# Designing a minibinder against AcpY

The surface of AcpY from Yersinia enterocolitica poses a problem of mixed chemistry, with exposed nonpolar side chains lying among acidic and other polar groups. A binder has to cover the greasy parts without leaving a buried charge or hydrogen-bonding group unpartnered.

Target sequence: MKPENSQECWLKSELTQIRAYAGATQHWDMQSRLIVDLHLDSLEMLELVSSVEKHTEQPLQDEIWMKWYRVQDVLDYLEEITH

Starting minibinder, 76 residues: PSEEEEELRWGREKREEHMRYLEELKEKYKGTKLEKLVKETIRWGRNYEGSPIDFIFDFAPKARRILKGMKKLEAQ

The two are predicted to dock like this:
């Protein structure tokens, strides 16, 4: 596993992969809104949740990820849970 | 059309897509323990009165419970 800024790298790669399955190629950044800007549907959001649980090796409580609004929120969680 | 109008159209299309997916899951898992949960989720979605974007947010945790049930059946 890579160090802390690797969380951003991992997340970018994972979201790119999830969006590629949906055919989405628009540019985005950490301030992009997951639903409104990236157009992740509910199933793609769950794919992200599952990937994060696998990546962190910890269960992800619904109350946490249901509050995720922007990509940055996911990164903040990753950085917090790893330290 | 504005970005807001495009997002609402996208949300309505995704809501319809999610409802079709639930109907497919109901048929696929007919007779299993998962069928009841899928039926309840379909009823919830048909009666949903929020915006299409709100639907996407509210559907996700229900879909998560369905996916957990699917994983349990696949592990058998």
């Amino acid at each position: 596993m890579k160090p802390e800024n690797s969380q951003e790298c991992w997340l970018k790669s994972e979201l790119t992969q999830i969006r590629a399955y949906a055919g989405a190629t628009q540019h985005w950044d950490m301030q992009s809104r997951l639903i409104v800007d990236l157009h992740l549907d509910s199933l793609e959001m769950l794919e992200l949740v599952s990937s994060v649980e696998k990546h962190t090796e910890q269960p992800l409580q619904d109350e946490i990820w249901m509050k995720w609004y922007r990509v940055q929120d996911v990164l903040d969680y990753l950085e917090e849970i790893t330290h | 059309p504005s970005e807001e109008e495009e997002e609402l159209r996208w949300g309505r299309e995704k809501r319809e897509e999610h409802m079709r997916y639930l109907e497919e899951l109901k048929e696929k898992y007919k007779g299993t323990k998962l069928e009841k949960l899928v039926k309840e989720t379909i009823r919830w979605g048909r009666n949903y009165e929020g915006s299409p974007i709100d639907f996407i947010f509210d559907f996700a945790p229900k879909a998560r419970r369905i996916l957990k049930g699917m994983k349990k059946l696949e592990a058998q």

All structures and outcomes here are computed by a prediction model rather than measured, so real binding may differ. Each design edits the best binder so far, called the incumbent, and is compared with it. Edited residues always belong to the binder.

## Mainly along the binder's third helix

The first design puts histidine in place of Arg64, on helix 3. The starting binder cannot be placed reliably on AcpY, so the arginine has no known partners. The edit yields a binder predicted to grip less firmly than the incumbent. Its placement is also uncertain, which leaves the loss unexplained and the comparison tentative.

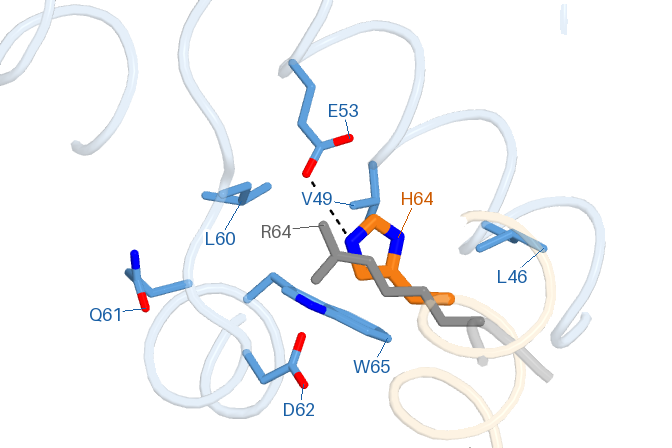
Histidine (new, orange) in place of Arg64 (old, gray), with target residues in blue, including Glu53, Asp62 and Trp65. Only one of the repeated predictions is pictured each time, with dashes for its possible hydrogen bonds; only those that persist from model to model count as bonds in the text.

Next comes leucine in place of Phe59, another helix 3 residue without assignable contacts. The expected effect on affinity is detrimental. Leucine keeps the nonpolar character and gives up the ring, but without a dependable pose we cannot say why that matters.

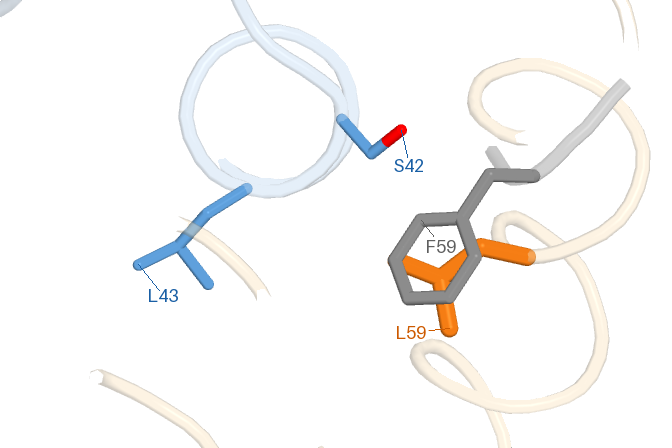
Leucine in place of Phe59, with target Ser42 and Leu43.

One design combines tyrosine in place of Trp10 on helix 1, leucine in place of Ile56 and alanine in place of Leu67 on helix 3. None of the old residues has established partners. Together, the edits reduce predicted binding. The complex remains ill-defined, and no single edit can be blamed.

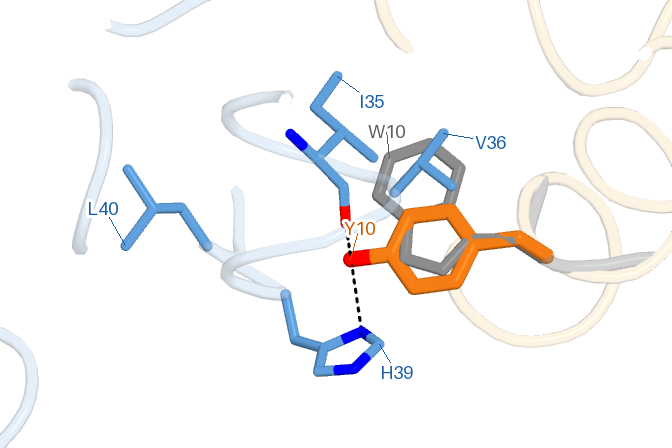
Tyrosine in place of Trp10, the old binder laid onto the new pose, with target Ile35, Val36, His39 and Leu40.

Aspartate in place of Ala63 adds a charge to helix 3, where contacts are still unknown. This binder is predicted to hold AcpY less firmly. An acid may be unwelcome beside this acidic target, though no trustworthy pose supports that guess.

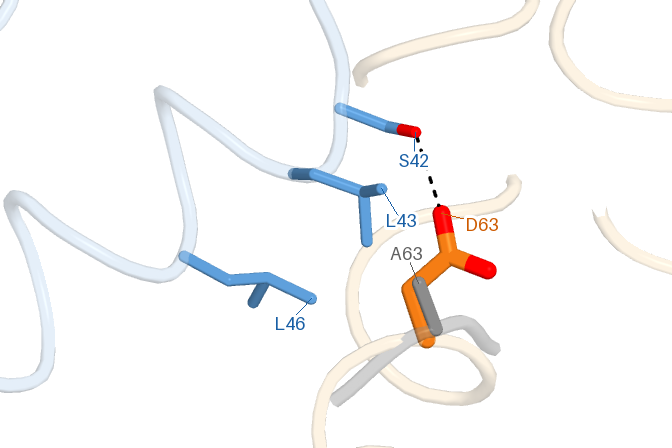
Aspartate in place of Ala63, with target Ser42, Leu43 and Leu46.

Glutamine in place of Phe59 swaps the ring, its partners still unknown, for a polar amide. The modelled effect on affinity is unfavorable. Placement stays doubtful, but both a polar and an aliphatic replacement have now fallen short here.

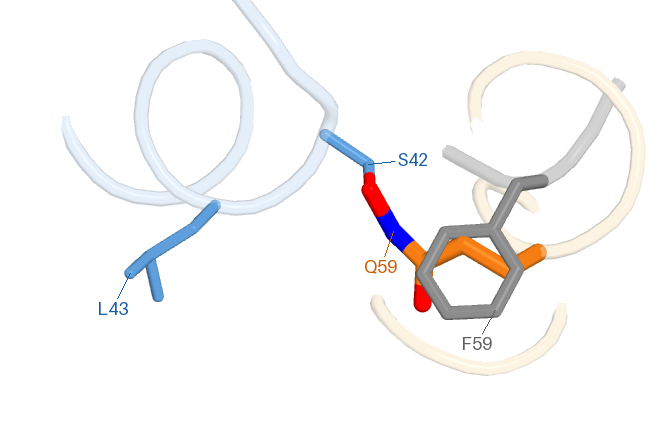
Glutamine in place of Phe59, with target Ser42 and Leu43.

Aspartate in place of Leu67 puts a charge farther along helix 3, again at a residue with no assignable contacts. The edit greatly boosts predicted binding, and this design becomes the incumbent. A credible pose appears, with helices 1 and 3 against AcpY. Asp67 itself only grazes the target's Leu46, too little to explain the gain.

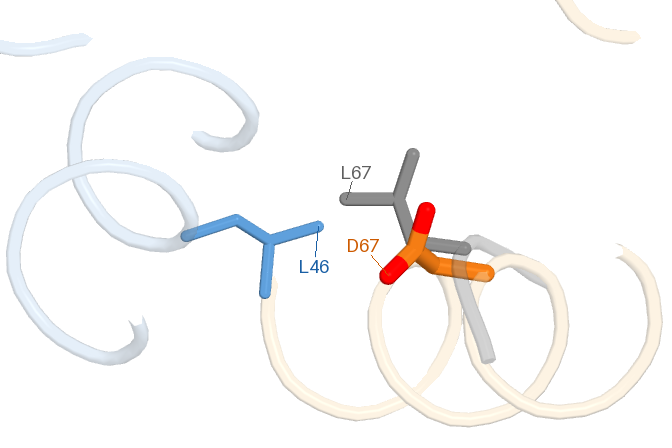
Aspartate in place of Leu67, with target Leu46.

## Around the target's Asp41, Ser42 and Leu43

The next design has arginine in place of His18, methionine in place of Phe57 and glutamate in place of Lys72. His18, on helix 1, lies against the target's Asp41, Ser42 and Leu43, hydrogen bonding to the serine's side chain and backbone. On helix 3, Phe57 meets the target's Ile35 and Tyr69, while Lys72 has no lasting partner. The resulting binder is predicted to grip far less firmly. The pose dissolves, and this design alone cannot tell us which edit is responsible.

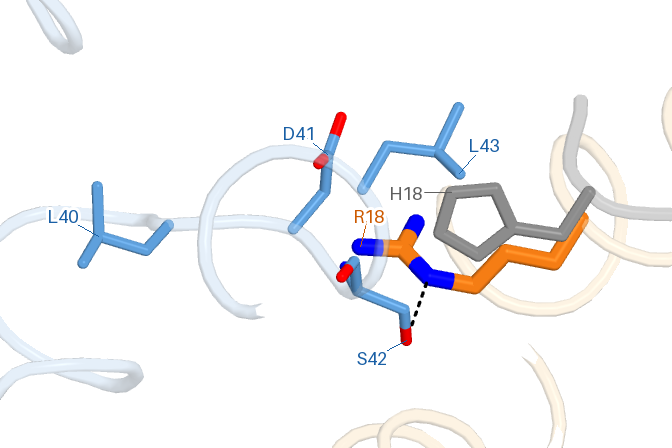
Arginine in place of His18, with target Asp41, Ser42 and Leu43.

Another combines leucine in place of Lys14, aspartate in place of Tyr21 and proline in place of Ala63. On helix 1, Lys14 forms a salt bridge with the target's Asp41, and Tyr21 rests on its Leu43. Ala63 brushes the target's Leu43 and Leu46. The computed effect on affinity is strongly detrimental, and no reliable pose survives. Each edit is suspect: one removes a charge pair, one puts an acid beside a leucine, and proline tends to disrupt helices.

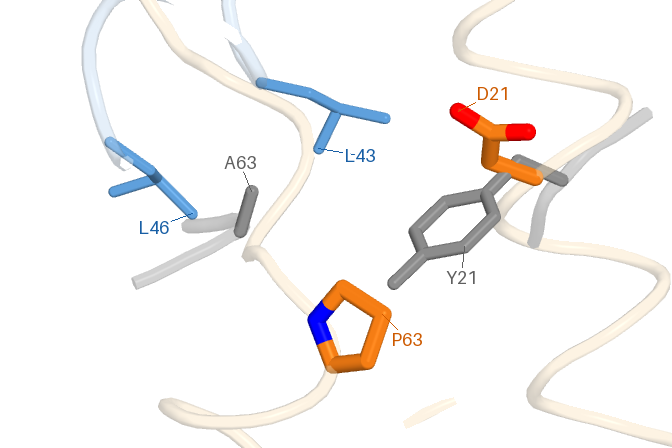
Aspartate in place of Tyr21 and proline in place of Ala63, laid onto the earlier pose, with target Leu43 and Leu46.

Arginine in place of His18 now appears alone, replacing the ring that hydrogen bonds to the target's Ser42. It sharply reduces predicted binding. The pose is lost, so this edit would suffice to account for the earlier triple design's result. Arginine is probably too long to reproduce histidine's close fit.

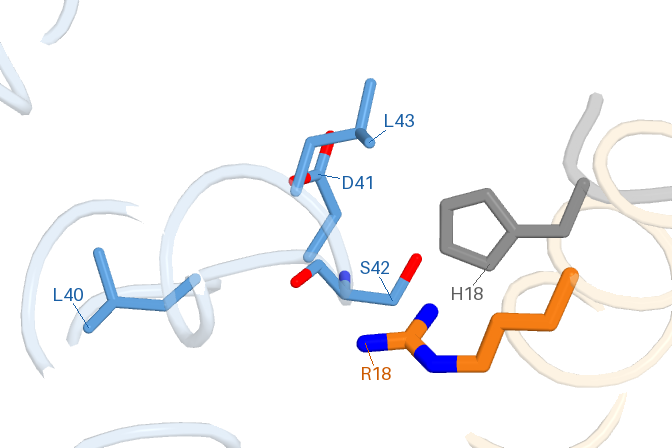
Arginine in place of His18 as a single edit, with target Asp41, Ser42 and Leu43.

## The target's Ile35 and the neighboring surface

Methionine in place of Phe57 is also tried alone, at the contact with the target's Ile35 and Tyr69. This binder is expected to grip about as firmly as the incumbent, which stays. Met57 keeps Ile35 and lets go of Tyr69, suggesting that a flexible nonpolar chain can stand in for the ring.

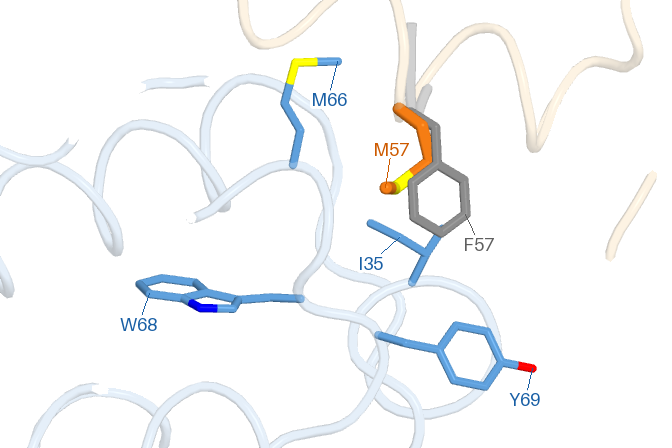
Methionine in place of Phe57, with target Ile35, Met66, Trp68 and Tyr69.

Next come lysine in place of Glu7, histidine in place of Tyr21 and isoleucine in place of Phe57. Glu7, on helix 1, sits near the like-charged Asp37 of the target. Tyr21 covers the target's Leu43, and Phe57 its Ile35 and Tyr69. The predicted effect on affinity is severely detrimental, and placement becomes uncertain. Any relief of charge repulsion may be outweighed by poorer packing, but the edits cannot be separated.

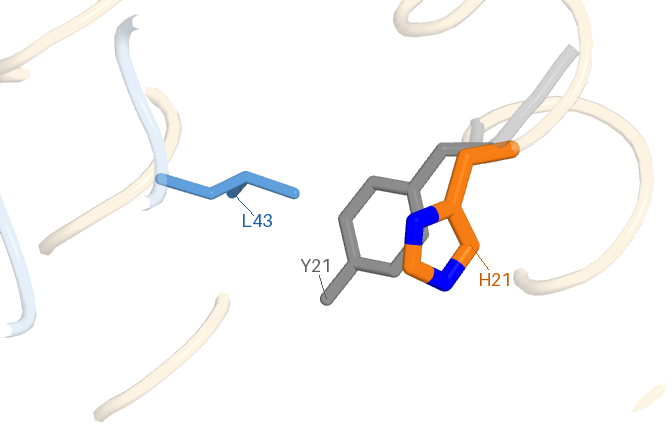
Histidine in place of Tyr21, laid onto the earlier pose, with target Leu43.

Lysine in place of His18 again alters the residue nestled against the target's Asp41, Ser42 and Leu43. Modelled binding drops steeply, leaving no dependable pose. With two long cations faring alike, histidine's shape and hydrogen bonding appear to matter more than a positive charge near Asp41.

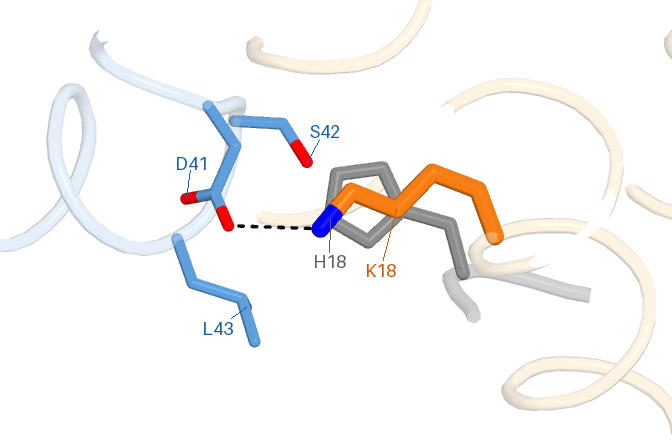
Lysine in place of His18, with target Asp41, Ser42 and Leu43.

An all-aromatic set follows: phenylalanine in place of Trp10, tyrosine in place of Phe57 and tyrosine in place of Phe59. Trp10 spans the target's Ile35, His39, Leu40 and Asp41; Phe57 meets its Ile35 and Tyr69; Phe59 leans on its Ser42. The binder is predicted to hold much less firmly, and it loses its defined position. A smaller ring or awkwardly buried hydroxyls could be responsible.

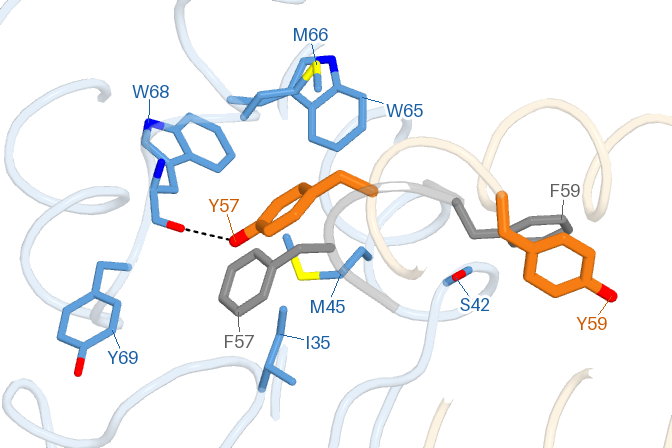
Tyrosine in place of both Phe57 and Phe59, with target residues including Ile35, Ser42, Trp65 and Tyr69.

Another design brings arginine in place of Glu4, methionine in place of Phe57 and methionine in place of Ala63. Glu4, on helix 1, has no steady partner. Phe57 touches the target's Ile35 and Tyr69, and Ala63 just reaches its Leu43 and Leu46. The expected effect on affinity is strongly beneficial, and all three edits enter the incumbent.

Met57 now contacts the target's Ile35, Met45 and Trp65, and Met63 settles on its Leu46, while Arg4 finds no partner. Elsewhere, the binder's Glu7 pairs with target Arg33, and its Ile53 meets target Val36. Its Glu3 approaches the like-charged target Asp37, and its Arg64 leaves target Trp65. Fuller nonpolar coverage plausibly helps, but Met57 alone was neutral, so the credit belongs to the combination.

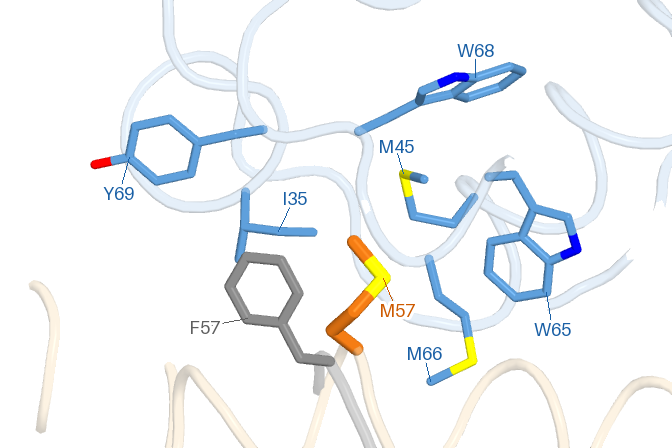
Methionine in place of Phe57, with target residues including Ile35, Met45 and Trp65.

## The target's Ser42 and Leu46, and a binder loop

Arginine in place of His18 returns in this new background, where the histidine touches the target's Asp41 and hydrogen bonds to its Ser42. The edit greatly reduces predicted binding. This time a pose persists: Arg18 forms a salt bridge with Asp41 and meets the target's Leu43, but abandons Ser42. The new charge pair apparently cannot repay that loss.

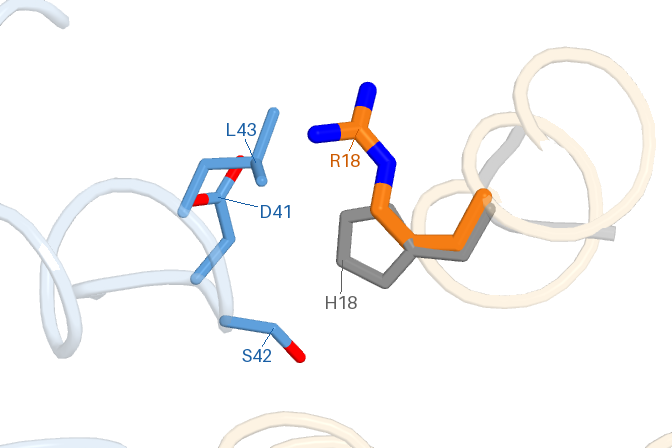
Arginine in place of His18, with target Asp41, Ser42 and Leu43.

Isoleucine in place of Phe59 changes the ring lying against the target's Ser42. The resulting binder is predicted to grip far more weakly. Ile59 hardly reaches the serine, and the binder's Met63 loses the target's Leu46. A flat, nonpolar ring may both cover Ser42 and keep helix 3 seated, consistent with the other replacements here.

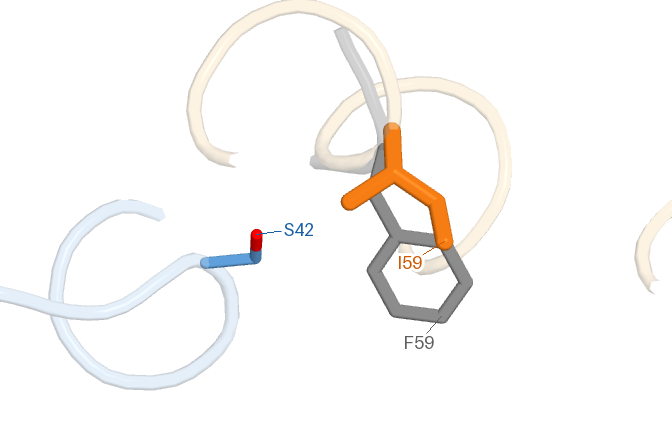
Isoleucine in place of Phe59, with target Ser42.

Lysine in place of Glu49 reverses a charge in a binder loop with no sustained target contact. Essentially no effect on affinity is expected, and the incumbent stays. Lys49 also lacks a partner, so it probably lies too far away to matter.

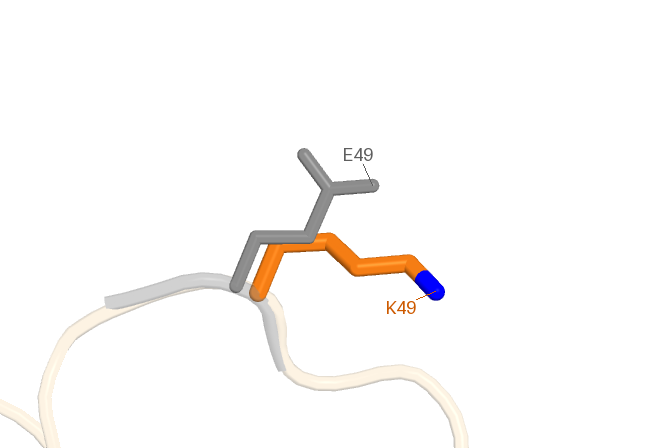
Lysine in place of Glu49, with no target residue close enough to draw.

Leucine in place of Asp67 restores the starting residue where the aspartate now has no steady contact. The edit boosts predicted binding and is carried forward. Leu67 lightly touches the target's Leu46, and the binder's Ala60 gains contact with it too. Leucine may suit this nonpolar edge once Met57 and Met63 are present. Since aspartate was favored earlier, the preference seems to depend on the surrounding sequence.

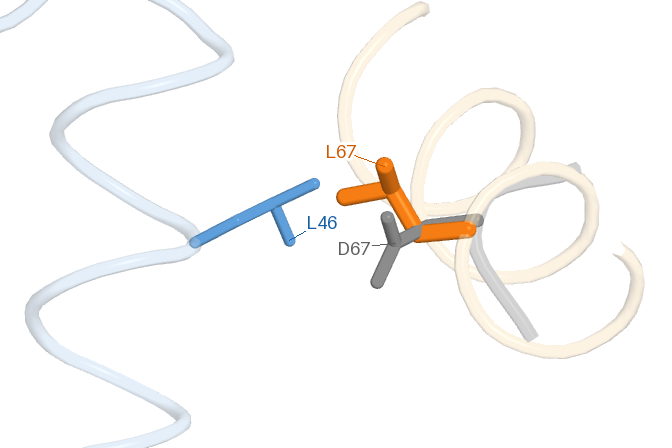
Leucine in place of Asp67, with target Leu46.

## The whole interface

That design is the overall best, with a confidently modelled interface and far better predicted binding than the start. It differs only by arginine in place of Glu4 and methionine in place of both Phe57 and Ala63.

Final sequence: PSEREEELRWGREKREEHMRYLEELKEKYKGTKLEKLVKETIRWGRNYEGSPIDFIMDFAPKMRRILKGMKKLEAQ

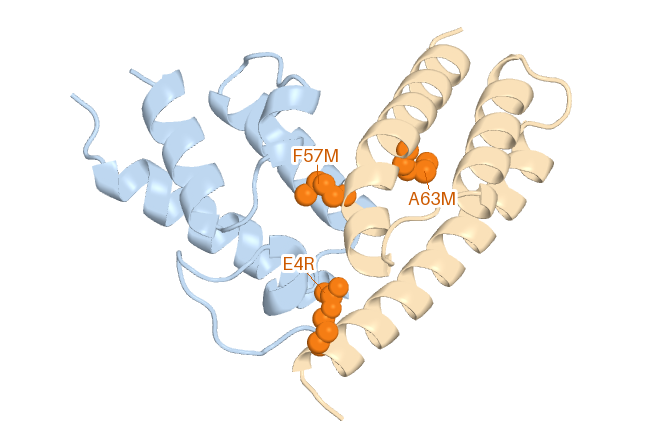
The final complex, target pale blue and binder pale orange, with side chains that differ from the start as orange spheres.

The predictions favor a close fit around the target's Ser42. The clearest preferences are a hydrogen-bonding histidine at binder position 18 and a phenylalanine ring at 59. The binder's Ile56 adds a backbone hydrogen bond to the same serine.

Around that center, they favor nonpolar cover. Methionine at binder position 57 reaches the target's Ile35, Met45, Trp65 and Met66, and methionine at 63 covers its Leu43 and Leu46. The binder's Trp10 lies over target Ile35, His39 and Leu40, and its Tyr21 over target Leu43, though both aromatics were changed only alongside other edits. Small Ala60 and Pro61 bring the binder close to target Trp65.

The modelled salt bridges join binder Glu3 and Glu7 to target Arg33, binder Lys14 to target Asp41, and binder Arg64 to target Glu53 and Asp62. The predictions argue against long cations at binder position 18, against replacing Phe59 and, more tentatively, against an acid at 63. They favor leucine at 67 only in the final background, so an edit is worth retesting once its neighbors change.